# Side-chain changes in a minibinder against a NeuD-family sugar O-acyltransferase

The target is a sugar O-acyltransferase of the sialic acid O-acetyltransferase NeuD family, from Betaproteobacteria.

Target sequence: MKRLLIIGTGGHGRSIAEAVLLRDDYLLAGFLDDAAESEQRLWEWPVWGKTSLLSACRDRVDAVFVAIGNNALREALHERVQEQGLALATVLHPTATISPRAAVGQGCAVMAGAVVGTGAQLGEGVIVNCGAVVDHDCTVEPFGHLGVNAGMAGSSVLGRCAWMPAGSTLAYGVKVSAGRVLRAGEVVDA

Starting binder sequence: MSERAREVLEELKAELRRQLPEAMKATGNDDELYEAQAEAIFENIVKKAKERGLSEEDEREVIAELRYELILFAQKLLKERRKRLRAQ

Predicted complex (target, then binder):
Amino acid sequence: MKRLLIIGTGGHGRSIAEAVLLRDDYLLAGFLDDAAESEQRLWEWPVWGKTSLLSACRDRVDAVFVAIGNNALREALHERVQEQGLALATVLHPTATISPRAAVGQGCAVMAGAVVGTGAQLGEGVIVNCGAVVDHDCTVEPFGHLGVNAGMAGSSVLGRCAWMPAGSTLAYGVKVSAGRVLRAGEVVDA
Amino acid sequence: MSERAREVLEELKAELRRQLPEAMKATGNDDELYEAQAEAIFENIVKKAKERGLSEEDEREVIAELRYELILFAQKLLKERRKRLRAQ
């Protein structure tokens, strides 16, 4: 069973850690966080220090999950993980419903109650947060982020690093450009 | 870490690896009881580490490595039990 390092100890990082503890594919080994000071713990797990220590962790872990909500920061950290020759884990909550015909890239999070429909494609580093829905044949480009209860109707596209905050929705076939940040609860129908 | 500290660490790691499976068997399907017994085993092993006359720095490092071993191995045993129970 592979040993997992989580980068980030905020709310997302703690939520990812709980999902990991509920699954059988990883052993939670520890954390890094740039706000960390020496001799810290999150619950009973060590926080080894700042992300500058990533290379020092290579022999203690087998994979890394980047639990950072900011899309650009998450992308930069993905590059640093790969430069160290470490695998990027995908974390799937056991209550998520994911079609066996969906494609899910490395370093993704699919959280509690989320749905990823048939033919959907999730690029690297995508976040599908709690209760969010990526319906049939949707594309979420790398580092796209669906917030809590956000919804993509069929065949819609969320561009690279774009962000759908809580409760926002895309109508059928809608395409959202790279880097766009919607408003919470916003409906995009054209 | 000194060579003596490494020998103490490996001895006490082996003791953890021997005792935790016994606690898993003894506690049946009771995760909470297992976790309590795992903690008691660890505290006893930490006590043994503190009695070995290591430098203060080496003792802290040995205990940190033993905690890391506990975190991984106890977690592995618990997940393996849960996986077996789901397969039934």
């Amino acid at each position: 069973m592979k040993r997992l390092l989580i980068i980030g100890t905020g709310g997302h990082g703690r939520s990812i850690a709980e999902a990991v503890l509920l699954r059988d594919d990883y052993l939670l080994a520890g954390f890094l966080d740039d706000a960390a000071e020496s001799e810290q713990r999150l619950w009973e797990w060590p926080v080894w220090g700042k992300t500058s220590l990533l290379s020092a962790c290579r022999d203690r872990v087998d994979a890394v999950f980047v639990a950072i909500g900011n899309n650009a920061l998450r992308e930069a950290l993905h590059e640093r993980v790969q430069e160290q020759g470490l695998a990027l884990a995908t974390v799937l909550h056991p209550t998520a419903t994911i079609s066996p015909r969906a494609a899910v890239g490395q370093g993704c999070a699919v959280m509690a109650g989320a749905v990823v429909g048939t033919g959907a494609q999730l690029g690297e580093g995508v976040i599908v947060n709690c209760g969010a829905v990526v319906d049939h044949d949707c594309t979420v480009e790398p580092f796209g982020h669906l917030g809590v209860n956000a919804g993509m109707a069929g065949s819609s596209v969320l561009g690279r690093c774009a962000w759908m905050p809580a409760g926002s929705t895309l109508a059928y076939g809608v395409k959202v450009s790279a880097g766009r940040v919607l408003r919470a609860g916003e409906v995009v129908d054209a | 870490m000194s060579e003596r500290a490494r020998e103490v660490l490996e001895e006490l790691k082996a003791e953890l690896r021997r005792q935790l499976p016994e606690a898993m068997k003894a506690t049946g399907n009771d995760d909470e009881l297992y976790e309590a017994q795992a903690e008691a085993i660890f505290e006893n092993i930490v006590k043994k580490a503190k009695e070995r006359g290591l430098s203060e720095e080496d003792e802290r490092e040995v205990i940190a490595e033993l905690r890391y071993e506990l975190i991984l191995f106890a977690q592995k045993l618990l997940k393996e039990r849960r996986k077996r129970l789901r397969a039934q």

All structures and binding effects described here come from computation rather than measurement.

## The second helix

Changing the binder's Glu39 to Lys leaves it a stronger predicted binder. Neither side chain contacts the target steadily, so no direct interaction explains the gain. This design becomes the template, the best design so far and the basis for further changes.

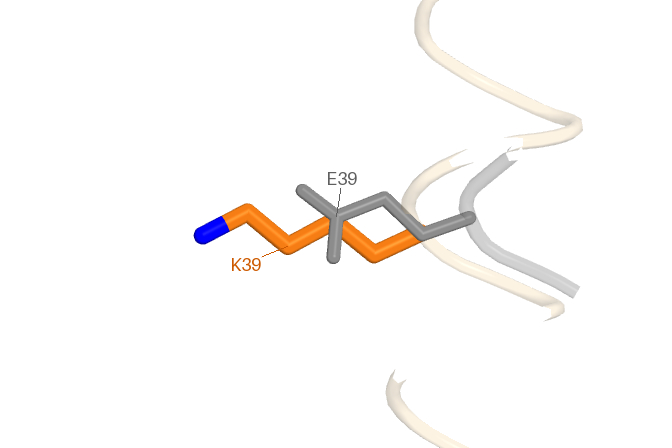
Binder Glu39 (gray) to Lys (orange), with no target residue (blue in other close-ups) near enough to draw. Here and below, any dashes link polar atoms that lie close in one sampled model; the description keeps to bonds found in a majority of the models.

## Along the third helix

By the model's reckoning, the Gln75 to Leu variant is a far weaker binder than the template. The glutamine rests against target Leu27 and Leu28 and hydrogen-bonds to the Leu28 backbone. Leucine's side chain cannot form that bond, which may be why the variant has no reliable placement. Gln75 stays.

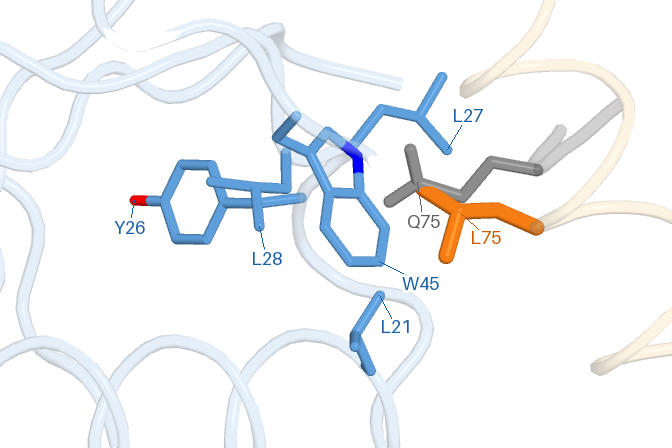
Binder Gln75 to Leu, near target Leu21, Leu27, Leu28 and Trp45.

Changing Leu72 to Glu is predicted to make the binder much looser. The leucine lies against target Arg3, Leu27 and Ala29, whereas the variant cannot be positioned with confidence. A carboxylate probably suits this largely nonpolar patch poorly, despite the nearby arginine, and Leu72 is kept.

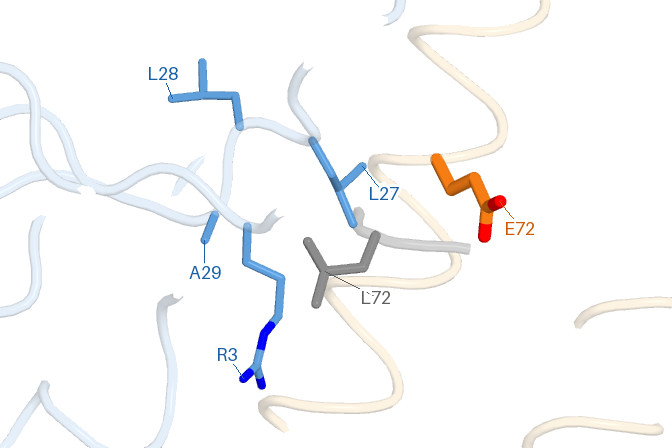
Binder Leu72 to Glu, near target Arg3, Leu27, Leu28 and Ala29.

Predicted binding by the Arg82 to Met variant trails far behind that of the template. The arginine donates a hydrogen bond to the backbone of target Leu21. Methionine is also long and flexible but has no side-chain donor, a plausible reason that no convincing complex emerges. Arg82 remains.

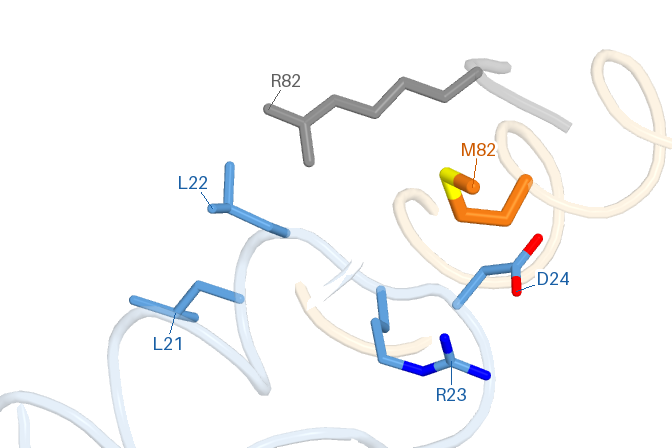
Binder Arg82 to Met, overlaid on the template's pose beside target Leu21, Leu22, Arg23 and Asp24.

The Gln75 to Ala variant is expected to bind far less avidly than the template. Alanine offers little packing and no side-chain bond to target Leu28, and the binding mode is again uncertain. Since the larger leucine also fails, the retained glutamine's amide appears to matter more than bulk alone.

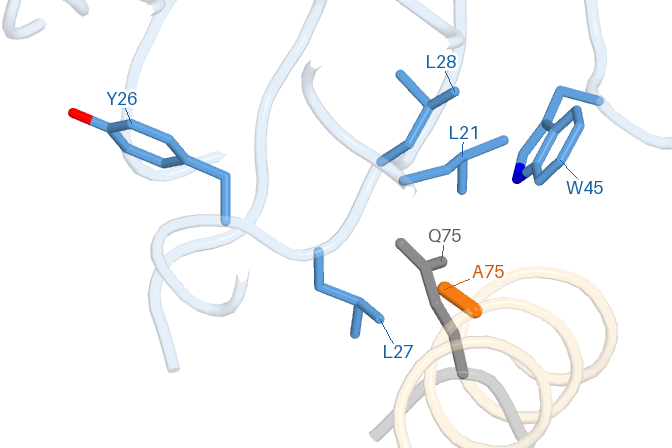
Binder Gln75 to Ala, near target Leu21, Leu27, Leu28 and Trp45.

The Arg67 to Lys variant is predicted to show weaker binding than the template. Lysine preserves the salt bridge to target Glu44 but no longer lies against target Arg41, and binder Leu72 loses contact with target Leu27. Arginine stays, its flat guanidinium perhaps packing well enough to offset the neighbouring like charge.

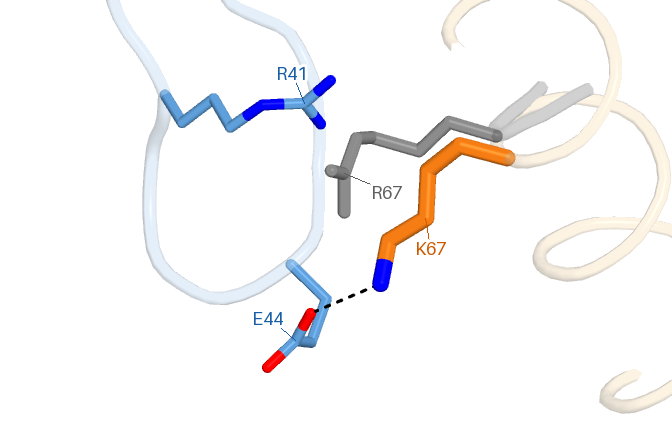
Binder Arg67 to Lys, near target Arg41 and Glu44.

Changing Lys83 to Phe yields a weaker predicted binder. Both side chains only graze target Asp24, so the contacts leave the loss unexplained. The template is unchanged.

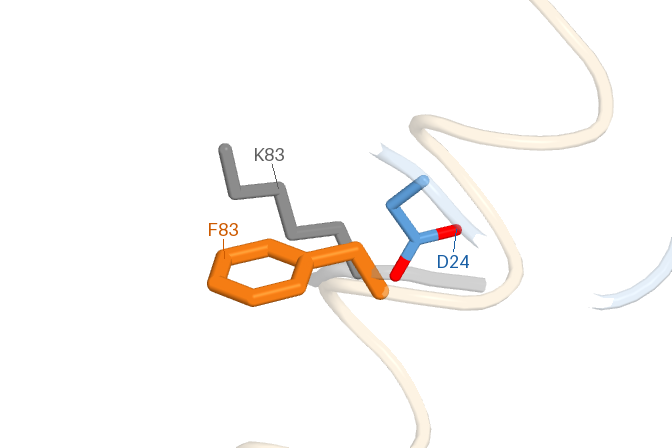
Binder Lys83 to Phe, near target Asp24.

## The surface around target Trp45 and Leu27

As modelled, the Ile71 to Val variant is a stronger binder than the template. Valine keeps the contact with target Trp45, while binder Lys39 gains a salt bridge to target Glu44. Binder Arg67 and Tyr68 also gain hydrogen bonds, to the target's Glu44 backbone and Arg3 respectively. Removing one carbon may let the helices settle more favorably, and Val71 joins the template.

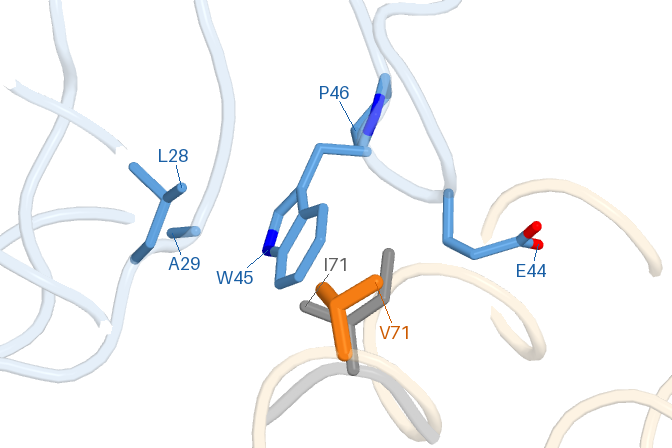
Binder Ile71 to Val, near target Leu28, Glu44, Trp45 and Pro46.

Changing Lys76 to Leu is expected to loosen binding considerably. Either residue touches target Leu27, but distant pairings shift: binder Glu65 trades target Arg60 for Arg41, and binder Lys39 loses its bridge to target Glu44. This rearrangement may account for the loss better than local packing does. The change is dropped.

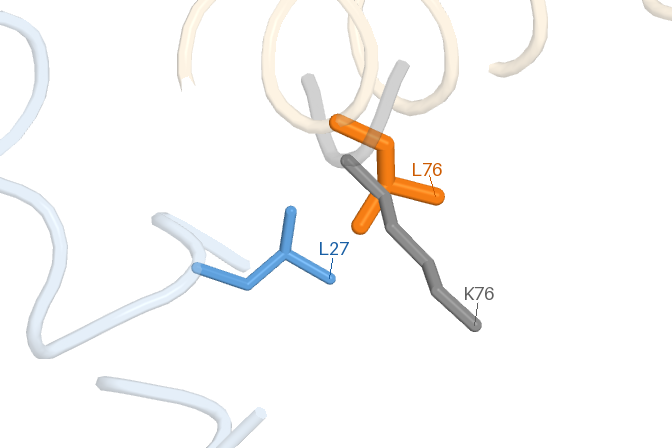
Binder Lys76 to Leu, near target Leu27.

Computed binding by the Leu72 to Val variant falls short of the template's. Valine still meets target Arg3 and Ala29 but misses Leu27. Binder Lys39 also loses its salt bridge, and binder Gln75 its contact with target Leu21. The position seems to need reach as well as nonpolar character, and leucine is retained.

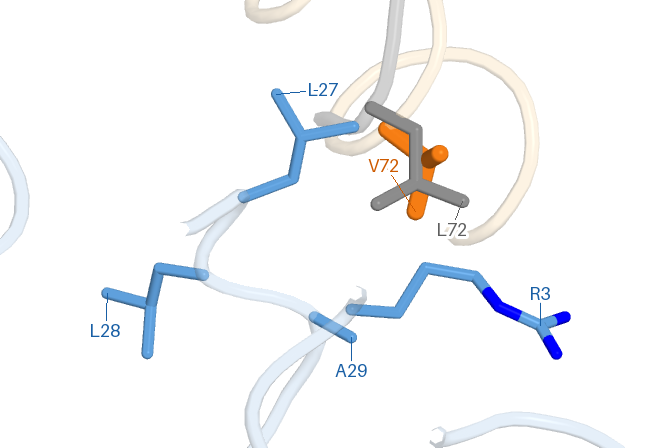
Binder Leu72 to Val, near target Arg3, Leu27, Leu28 and Ala29.

The Val71 to His variant is predicted to bind less avidly than the template. Histidine touches target Glu44 and Trp45 and hydrogen-bonds to the Glu44 backbone. However, binder Arg67 loses both its polar links to that glutamate, and binder Arg60 loses a salt bridge to target Glu39. The larger ring apparently displaces more than it adds, and Val71 stays.

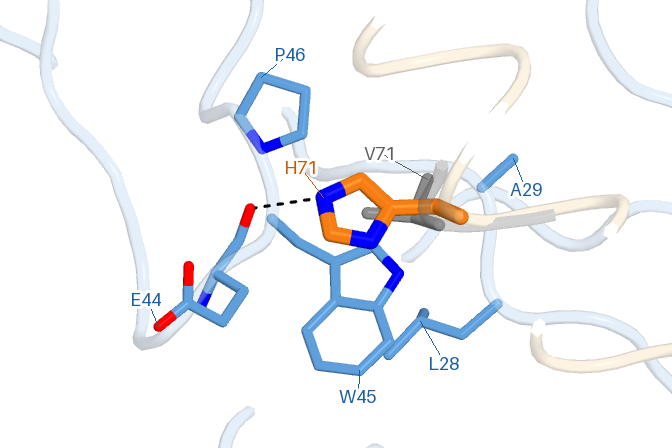
Binder Val71 to His, near target Leu28, Glu44, Trp45 and Pro46.

## The flanks near target Asp24 and Glu44

The Lys83 to Asn variant is expected to bind much more weakly than the template. Lysine brushes target Asp24, and asparagine brushes both Asp24 and Met1, which explains little. Farther away, binder Lys39 and Arg60 lose their salt bridges and binder Arg67 its backbone hydrogen bond, suggesting an indirect effect. Lys83 is kept.

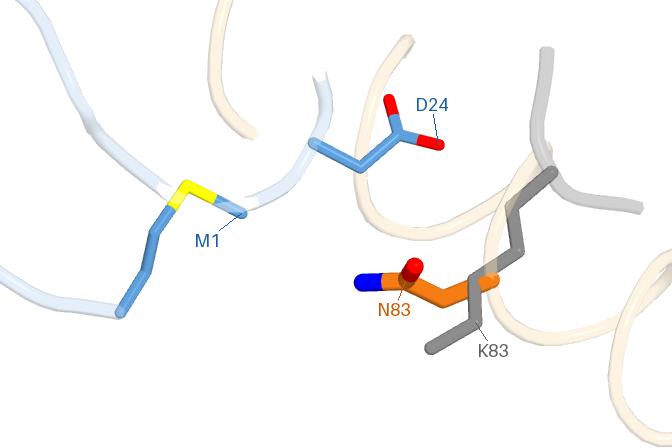
Binder Lys83 to Asn, near target Met1 and Asp24.

Changing Lys39 to Leu together with Arg86 to Lys leaves a far weaker predicted binder. The original residues form salt bridges with target Glu44 and Asp24 respectively, while the variant finds no dependable binding mode. The loss cannot be assigned to either change, and neither is adopted.

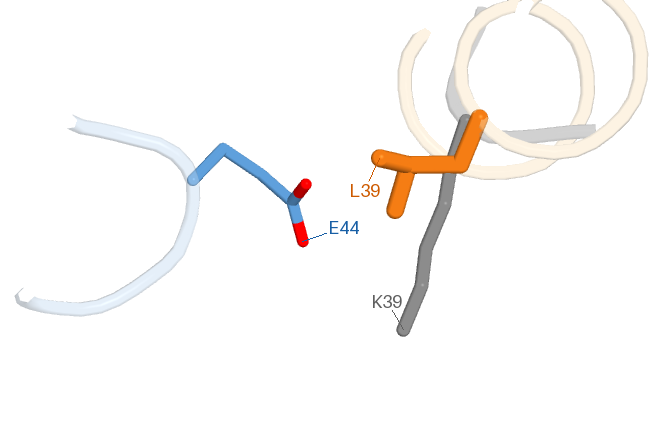
Binder Lys39 to Leu, overlaid on the template's pose beside target Glu44.

By the model's reckoning, the design combining Leu70 to Tyr with Lys76 to Ile is a stronger binder than the template. Tyrosine reaches target Glu44, whereas Leu70 has no lasting contact, and isoleucine maintains the packing against target Leu27. Binder Lys79 shifts its packing from target Leu21 and Arg23 to Leu27. The added aromatic surface may help, but neither change is tested alone. Both enter the template.

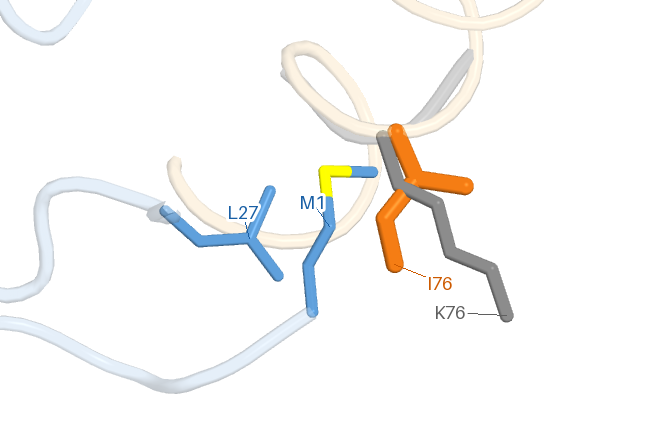
Binder Lys76 to Ile, near target Met1 and Leu27.

Changing Arg86 to Ala is predicted to make the binder neither tighter nor looser. Alanine gives up the salt bridge to target Asp24 and makes no steady contact, suggesting that this ion pair near the helix end contributes little. The template keeps Arg86.

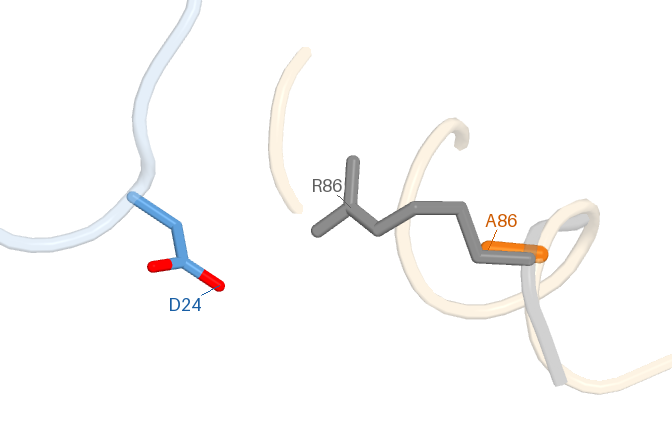
Binder Arg86 to Ala, near target Asp24.

With Arg67 changed to Asp and Lys79 to Leu, predicted binding trails that of the template. Aspartate pairs with target Arg41 and touches Pro46 but forfeits the links to target Glu44. Lysine hydrogen-bonds to the target backbone at Val20, Leu21, Arg23 and Tyr26, whereas leucine merely skims the surface. Binder Arg82 also loses its hydrogen bond. These losses plausibly outweigh the new charge pair, though the two effects cannot be separated. Neither change is kept.

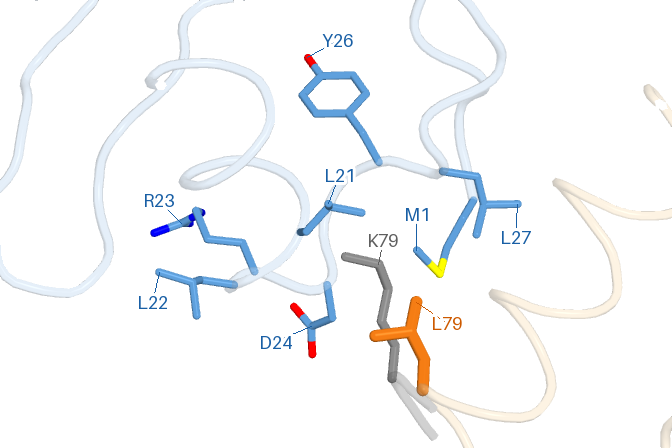
Binder Lys79 to Leu, near target Met1, Leu21, Arg23, Tyr26 and Leu27.

## The interface as a whole

The best design carries Glu39 to Lys, Leu70 to Tyr, Ile71 to Val and Lys76 to Ile. It is predicted to bind far better than the start, through a confidently modelled interface.

Final sequence: MSERAREVLEELKAELRRQLPEAMKATGNDDELYEAQAKAIFENIVKKAKERGLSEEDEREVIAELRYEYVLFAQILLKERRKRLRAQ

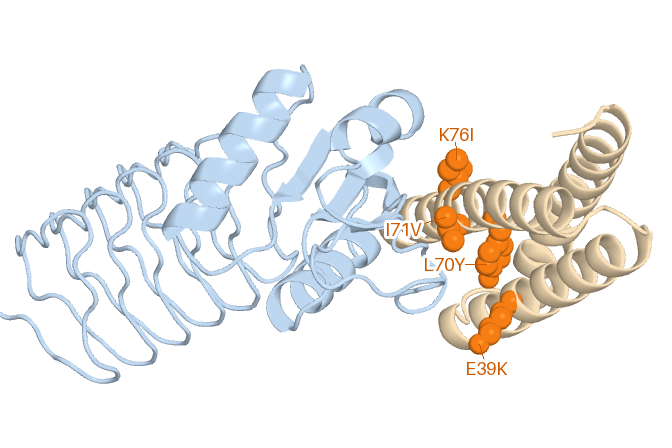
The final complex, with the target pale blue, the binder pale orange and side chains differing from the start as orange spheres.

The predictions favor a binder whose third helix combines close nonpolar packing with hydrogen bonds to the target backbone. Position 72 prefers leucine, reaching target Leu27, and position 71 a compact valine against target Trp45. Binder Gln75, Arg82 and probably Lys79 need side chains that can bond to the backbone between target Val20 and Leu28. Binder Glu65 and Tyr68 engage target Arg60, though neither is varied.

Near target Glu44, the predictions favor lysine at binder position 39 and arginine at 67. Tyr70 and Ile76 are supported only as a pair, and Arg86 appears dispensable. The predictions disfavor nonpolar replacements of the backbone-bonding residues, an acidic or shorter residue at 72, histidine at 71, leucine at 76, and phenylalanine or asparagine in place of Lys83.